How can a binder grip a mostly helical surface where lysines, arginines and glutamates crowd around a few nonpolar side chains? That is the problem posed by this site on a Cof subfamily hydrolase of the haloacid dehalogenase superfamily, from Selenomonadaceae.

Target sequence: MLFKIVFSDIDGTLLNSQHELLPSTLKAIHRLREKNILFVPISARMPKAIVPILKELAVKAPIISYNGALILSAENEQLFSQKPAEQNCLSILKDIRTQWPQIVINYYCADDWYVEDLSDRLVKEEAAITGVTPLEASFQVLLNSGKLPHKLLCMCPPAICQQMEDVLTPCYPDFNIIRSSPTLLEIIDKSVSKAHAVKKFMELYNIPASQAIAFGDNYNDLDMLSTVGMGIAMGNAPLKVKTAAAQITSSNDADGIYNALRAIKLL

The starting binder is a nanobody of 114 residues: QVQLQESGGGLVQAGGSLRLSCAASGSSIEDAIAGWYRQAPGKQREFVAISSSLGNYYAGSVKGRFTISRDNAKNTVYLQMNSLEPEDTAVYYCNVLADDGDYWGQGTQVTVSA

Backbone model:
Amino acid sequence: MLFKIVFSDIDGTLLNSQHELLPSTLKAIHRLREKNILFVPISARMPKAIVPILKELAVKAPIISYNGALILSAENEQLFSQKPAEQNCLSILKDIRTQWPQIVINYYCADDWYVEDLSDRLVKEEAAITGVTPLEASFQVLLNSGKLPHKLLCMCPPAICQQMEDVLTPCYPDFNIIRSSPTLLEIIDKSVSKAHAVKKFMELYNIPASQAIAFGDNYNDLDMLSTVGMGIAMGNAPLKVKTAAAQITSSNDADGIYNALRAIKLL
Amino acid sequence: QVQLQESGGGLVQAGGSLRLSCAASGSSIEDAIAGWYRQAPGKQREFVAISSSLGNYYAGSVKGRFTISRDNAKNTVYLQMNSLEPEDTAVYYCNVLADDGDYWGQGTQVTVSA
Repeated sequence: MLFKIVFSDIDGTLLNSQHELLPSTLKAIHRLREKNILFVPISARMPKAIVPILKELAVKAPIISYNGALILSAENEQLFSQKPAEQNCLSILKDIRTQWPQIVINYYCADDWYVEDLSDRLVKEEAAITGVTPLEASFQVLLNSGKLPHKLLCMCPPAICQQMEDVLTPCYPDFNIIRSSPTLLEIIDKSVSKAHAVKKFMELYNIPASQAIAFGDNYNDLDMLSTVGMGIAMGNAPLKVKTAAAQITSSNDADGIYNALRAIKLL
Repeated sequence: QVQLQESGGGLVQAGGSLRLSCAASGSSIEDAIAGWYRQAPGKQREFVAISSSLGNYYAGSVKGRFTISRDNAKNTVYLQMNSLEPEDTAVYYCNVLADDGDYWGQGTQVTVSA
């Protein structure tokens, strides 16, 4: 048996441009599981936002959440957790509240989503979209109790989001501070990356990189695609990602995962 | 090599039922993933149901109304369609993913009148 594990990004990779699972993708994942090949989704999402996709696939699988900050087994056991130091969290939260007091901050710890004001329109909208119910809490109380965040997410107008990124990034080198959209600023521990997470997962399961496949479609997948023995770029990926990958497949709208796995005779 | 022949399509009034059959020949489908797909006029082929060793899975639009099953001894896949709606009108295709290939039938027409 040549391969034992398949890692896949979710948005733009596992899901098509309509945010749906193609029938070919579902068929491929079922076949992998019948052949005892592990399937592991990797995502910026919290675990509760990944689980519906696994239910649609009708599979139980390990999850790499928050772009690698949290790894859960198929039995929902925590295999790895990386959170920023408490002092760093205290400092950046105080700074944000001082400089941008009206910004909505979302505080993610394990499988819980905390906000300080449940009545906020943006919070209600996010809850409706994700189907996840937030909990109201003081972030100071959470930090004092040792519930440090895997991710902070700021929801802000585009000009403010850009300003926050520009101001905070040089001041907080122990965080990765990244705009994931014009209105969303994500803050996670600096050591977190998809490459580190897949390497950690492979170490935990005693699987050499030569027996691992990964699918990705964007710049933040490059390190993961280089870490595994068979990094495969989706057809919808930028040229730089395609040229750095070991193989290129068709797009997420054109059976890309299925076509790649058939081409290497894994299905 | 697997060859697939669908049967059981036809015309039915809304609220009615049909059972589609897909007889496979050439190789056993016991270890294969079997499924049903459909294509309505002017639309792309869409997923209806899959049966695998992990269980059965259905498109949201048919869940609760359609049931996929198979009889490995007869090398046959079935789709029981209940509470049919005019929107279910389509050509229905059987699909089998086996170790040696991904096989499709010719299709059978299902027409649901108002």

All structures and binding changes described here are computed predictions rather than experimental observations. Residues are numbered sequentially along each chain, not by an antibody scheme, and every replacement is in the binder.

## Variant 1: L54V, A98N

The binder's L54 in CDR2 rests on target H30 and R33, while A98 in CDR3 grazes target R31 and R262. What do L54V and A98N do?

Result: The pair is predicted to be tolerated, without gain, so the starting design stays. V54 touches H30 but not R33, N98 remains peripheral, and binder I33 loses contact with target E34.

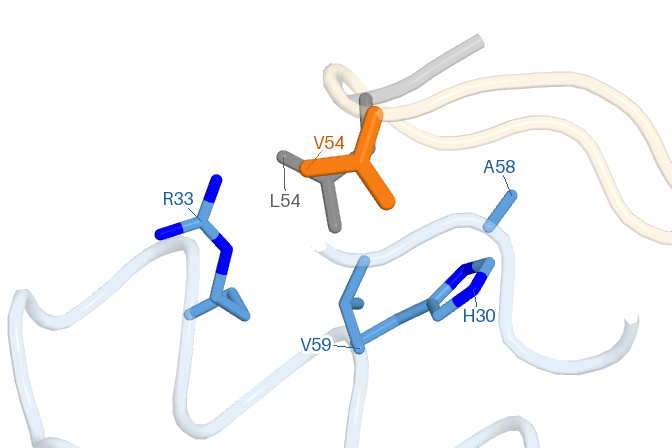
L54V, with the old side chain gray, the new one orange, and target H30, R33, A58 and V59 blue. Throughout, dashed lines are the polar contacts of just the one model drawn; only those that persist from model to model count as bonds in the text.

## Variant 2: N56T

N56 in CDR2 has no lasting contact with the target. Does N56T matter?

Result: Predicted affinity is essentially unchanged, and the replacement is not kept. Threonine finds no steady partner either, which probably explains the indifference.

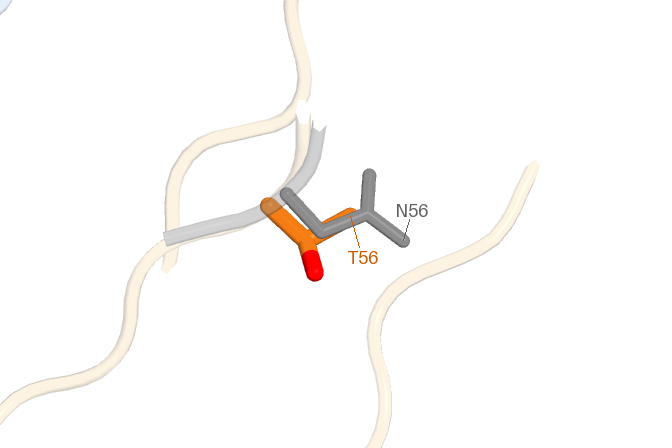
N56T, with no target residue near enough to be drawn.

## Variant 3: D102T

D102 in CDR3 forms a salt bridge with target K27, and both hydrogen-bonds to and lies against target Y258. What follows from D102T?

Result: Predicted affinity falls sharply, and the variant cannot be placed reliably on the target. Threonine can hydrogen-bond but is uncharged, so losing the pairing with K27 is a likely cause.

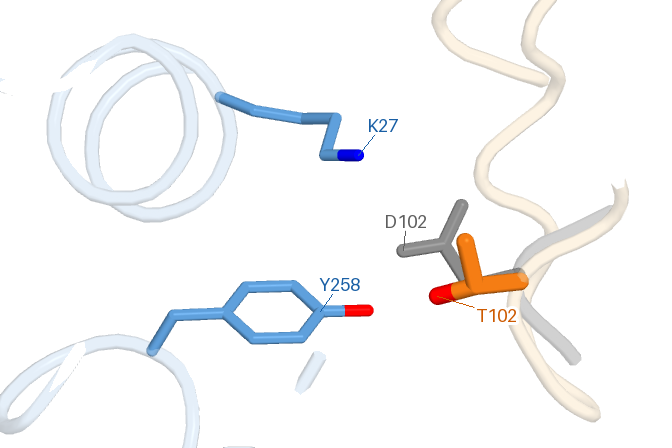
D102T laid onto the earlier design's pose, beside target K27 and Y258.

## Variant 4: I50V, L54P, Y57F, D99Y

In CDR2, I50 touches target L26, L54 touches target H30 and R33, and Y57 lies against target L26 and E56, hydrogen-bonding to the latter. D99 in CDR3 forms salt bridges with target R31 and K35. How do I50V, L54P, Y57F and D99Y fare together?

Result: This variant is expected to be a much weaker binder, with no dependable bound structure. The lost charge, the missing hydroxyl at 57 or proline's backbone constraint could each contribute.

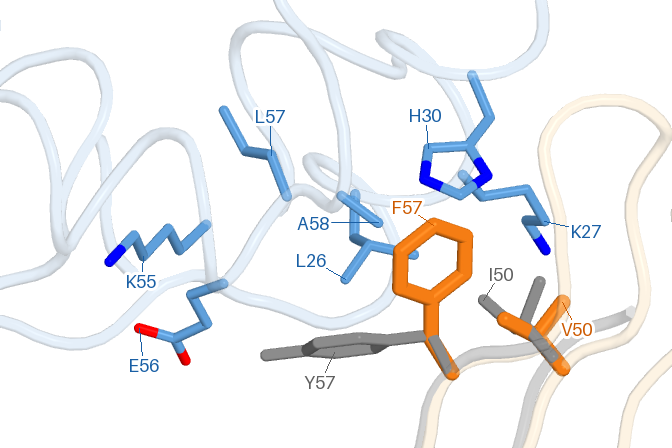
Y57F and I50V laid onto the earlier pose, near target L26, K27, H30 and E56.

## Variant 5: L97F

L97 in CDR3 nestles against target K27 and R31. What does the aromatic replacement L97F bring?

Result: It is predicted to be severely damaging, leaving the binding geometry uncertain. Leucine probably fits the hydrocarbon stems of these basic residues in a way that a larger, rigid ring cannot.

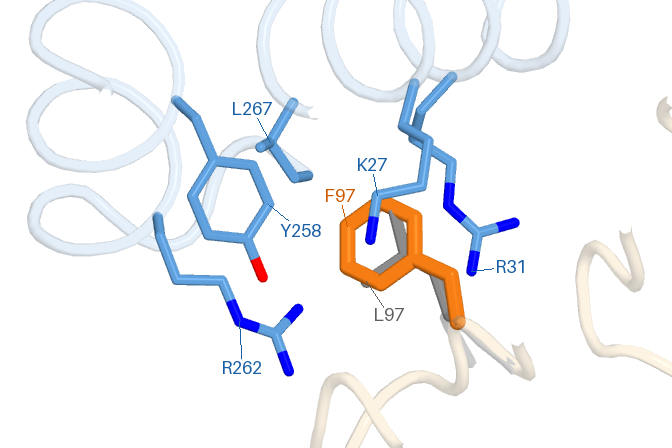
L97F among target K27, R31, Y258, R262 and L267.

## Variant 6: I33Q, L54H, Y57L, D99W

I33 in CDR1 contacts target K27, H30, R31 and E34. What if I33Q joins L54H, Y57L and D99W, which alter the partners of target H30 and R33, L26 and E56, and R31 and K35, respectively?

Result: The combination is expected to reduce affinity greatly. No trustworthy complex emerges, and no single replacement can be blamed, though tryptophan cannot supply D99's salt bridges.

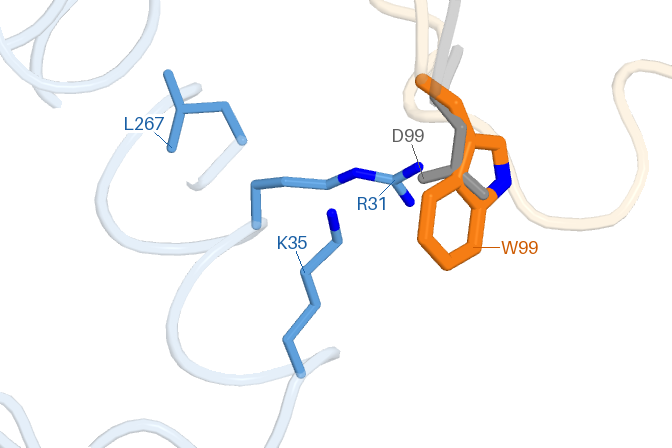
D99W laid onto the earlier pose, with target R31, K35 and L267.

## Variant 7: L97K

How does L97K, which swaps leucine for a flexible, charged side chain, affect the position lying against target K27 and R31?

Result: Predicted affinity falls steeply, and the new contacts cannot be assigned. Charge repulsion is plausible, but the similar outcome with phenylalanine suggests that leucine's shape matters too.

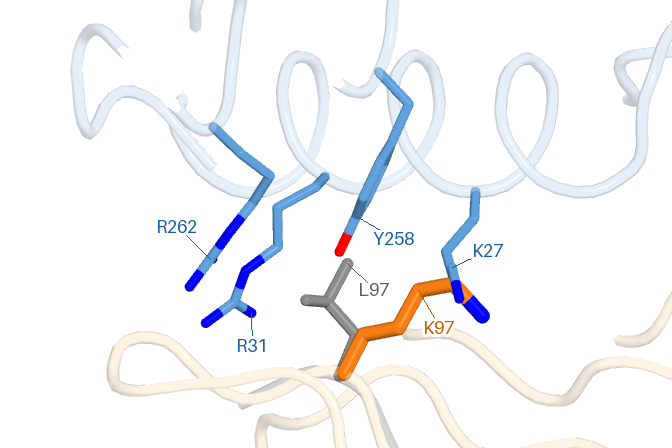
L97K laid onto the earlier pose, with target K27, R31, Y258 and R262.

## Variant 8: I33V, S53R, Y57M, A98E

S53 in CDR2 hydrogen-bonds to target E34 through both backbone and side chain. Binder I33 sits on the same helix, Y57 meets target L26 and E56, and A98 skims target R31 and R262. What comes of I33V, S53R, Y57M and A98E?

Result: The set is predicted to be highly damaging and yields no clear docking arrangement. Arginine may disrupt serine's close pairing with E34, although its effect is not isolated.

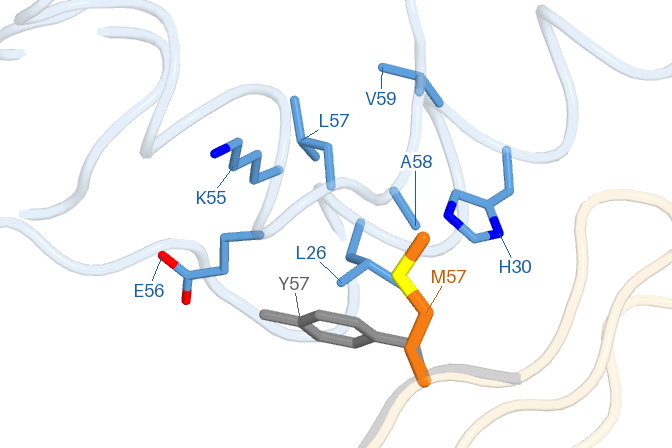
Y57M laid onto the earlier pose, near target L26, H30 and E56.

## Variant 9: I33V, N56T, Y57S, A98N

Binder I33 spans target K27, H30, R31 and E34, and Y57 covers target L26 and E56, while binder N56 and A98 make little or no contact. What happens with I33V, N56T, Y57S and A98N?

Result: Predicted affinity rises, and all four replacements carry forward in the best design so far. V33 keeps its predecessor's contacts except E34. S57 hydrogen-bonds to the backbone of E56, T56 brushes target A58, and N98 stays marginal. Since N56T and A98N appear in earlier neutral variants, the smaller residues at 33 or 57 may be responsible, but the credit cannot be divided.

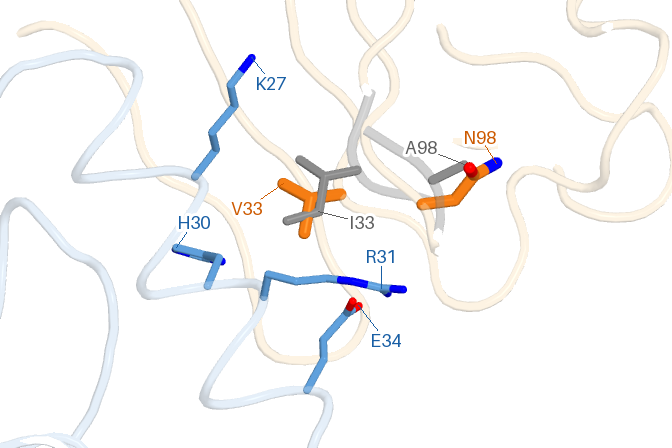
I33V and A98N, with target K27, H30, R31 and E34.

## Variant 10: S53V, G101I

Binder S53 still hydrogen-bonds to target E34, and G101 in CDR3 just reaches target R262. What is the effect of S53V and G101I?

Result: A far weaker binder is expected, and its placement is unresolved. Valine lacks the hydroxyl that serves E34, while isoleucine may strain a loop shaped around glycine.

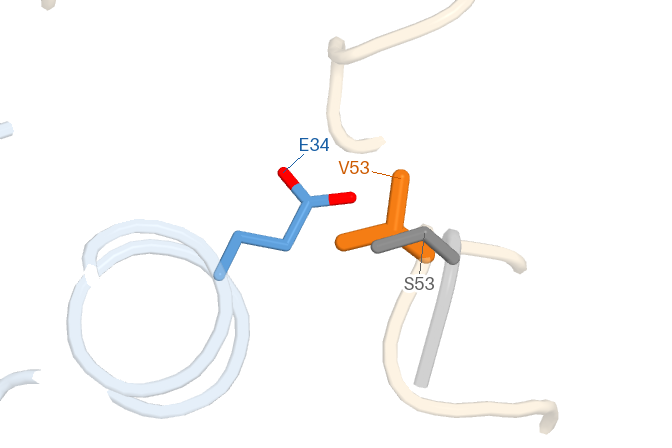
S53V laid onto the earlier pose, beside target E34.

## Variant 11: S52Y, L54M

S52 in CDR2 hydrogen-bonds to target H30 and fits against H30 and E34, while binder L54 leans on target R33. How do S52Y and L54M fare?

Result: They are expected to reduce affinity substantially, with no reliable picture of the interface. Tyrosine may be too large for serine's space, though methionine could share the blame.

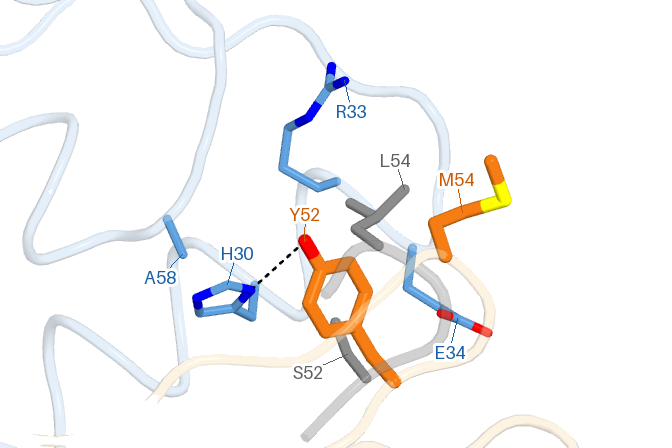
S52Y and L54M, with target H30, R33, E34 and A58.

## Variant 12: S52E, L54T, N95R, D99Y

In CDR3, N95 hydrogen-bonds to target K27 and D99 pairs with target R31 and K35. In CDR2, S52 and L54 adjoin target H30, E34 and R33. What do S52E, L54T, N95R and D99Y do?

Result: Predicted affinity falls a long way, and no convincing complex is found. Possible causes include like charges meeting near K27 and E34, and the removal of D99's charge.

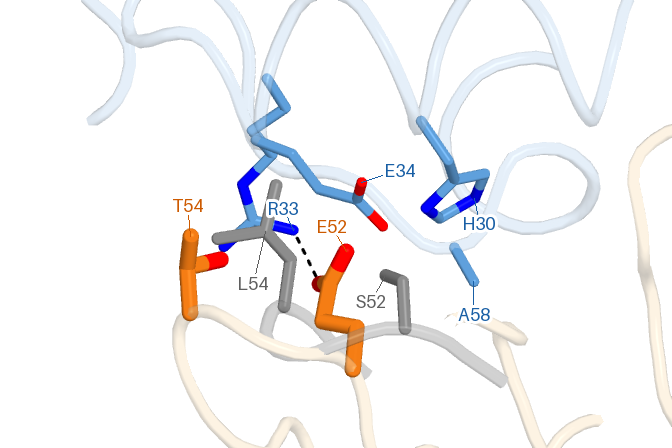
L54T and S52E, with target H30, R33, E34 and A58.

## Variant 13: D99R, G101A

Binder D99 bridges to target R31 and K35, and G101 lightly touches target R262. What follows from D99R and G101A?

Result: The pair is predicted to be very damaging, and the bound orientation is uncertain. Reversing the charge probably turns attraction into repulsion, but losing the glycine may also count.

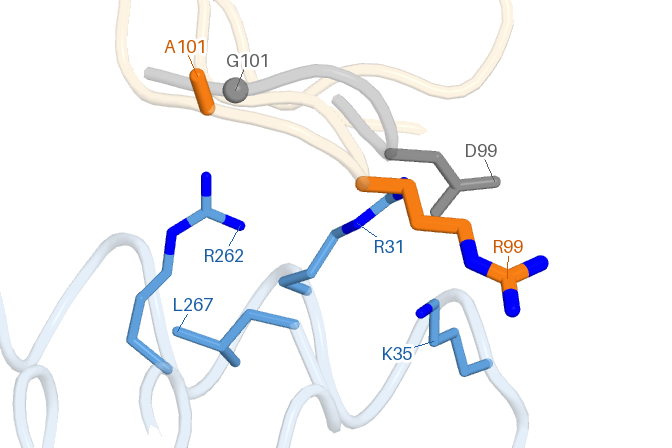
D99R and G101A laid onto the earlier pose, with target R31, K35, R262 and L267.

## Variant 14: E30R, D31S

In CDR1, E30 has no steady target partner, and D31 hydrogen-bonds through its backbone to target R31. What do E30R and D31S change?

Result: They are expected to enhance affinity, and both join the best design so far. S31 retains the backbone bond, which needs no acidic side chain, and R30 makes no lasting contact. Binder D99 loses its salt bridge to target K35, so the contacts do not explain the gain.

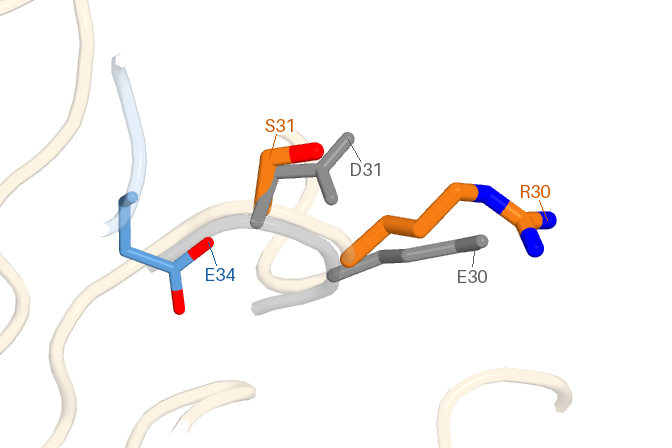
D31S and E30R, with target E34.

## Variant 15: L54V

Binder L54 now lies against target H30 and R33. What does L54V do alone in this setting?

Result: It is predicted to be advantageous and is kept. Valine retains both contacts, perhaps with less side-chain freedom to lose. In the neutral variant 1 it does not reach R33, which suggests that its benefit depends on the surrounding residues.

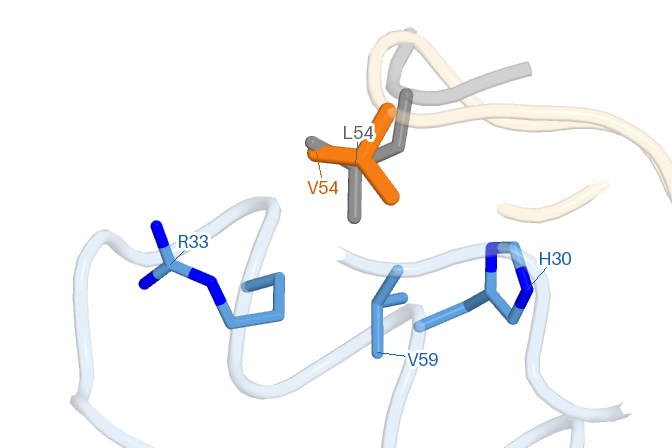
L54V, with target H30, R33 and V59.

## Variant 16: S52G, N95L

Binder S52 hydrogen-bonds to target H30 and touches E34, while binder N95 hydrogen-bonds to target K27. What comes of S52G and N95L?

Result: Predicted affinity falls heavily. Both hydrogen bonds vanish, with G52 only grazing H30 and L95 grazing target L26. The binder shifts: its V33 leaves target R31, S53 loses its backbone bond to E34, and S57 parts from L26. One or both of the original polar residues probably help align the interface.

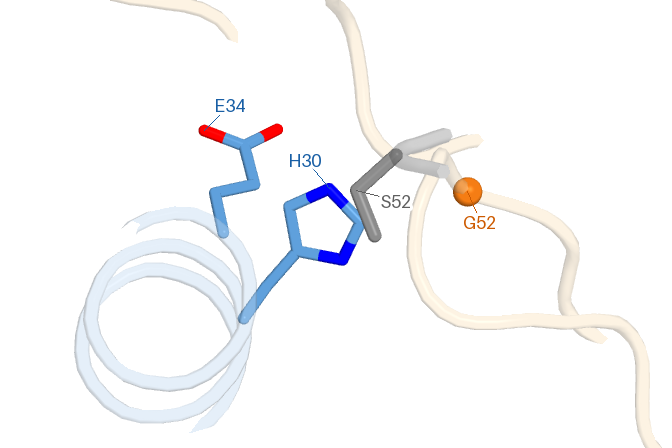
S52G, with target H30 and E34.

## What does this target want from a binder?

The overall best is variant 15, carrying E30R, D31S, I33V, L54V, N56T, Y57S and A98N. It is expected to be a much stronger binder than the start, and its interface is modelled with confidence.

Final sequence: QVQLQESGGGLVQAGGSLRLSCAASGSSIRSAVAGWYRQAPGKQREFVAISSSVGTSYAGSVKGRFTISRDNAKNTVYLQMNSLEPEDTAVYYCNVLNDDGDYWGQGTQVTVSA

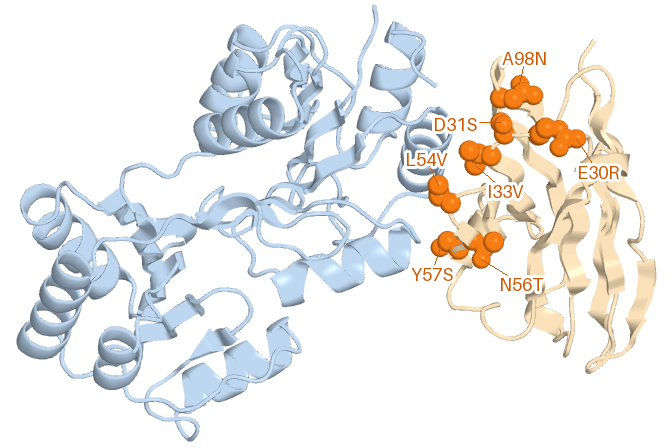
The final complex, with the target pale blue, the binder pale orange and the side chains that differ from the start as orange spheres.

The predictions favor acidic residues in CDR3, with D99 facing target R31 and D102 facing target K27 and Y258, alongside a leucine at 97 against K27 and R31. They also favor short hydrogen-bonding residues: binder S52, S53, S57 and N95 meet target H30, E34, the E56 backbone and K27, respectively. Binder position 31 contributes through its backbone.

Compact nonpolar side chains suit binder positions 33 and 54, around target H30. Framework F47, which is never varied, covers target P23 and L26, and binder I50 covers L26 and K27.

The predictions argue most directly against phenylalanine or lysine at 97 and threonine at 102. Less certainly, because these replacements come in groups, they disfavor removing the charge at 99, giving up serine at 52 or 53 or asparagine at 95, and enlarging G101.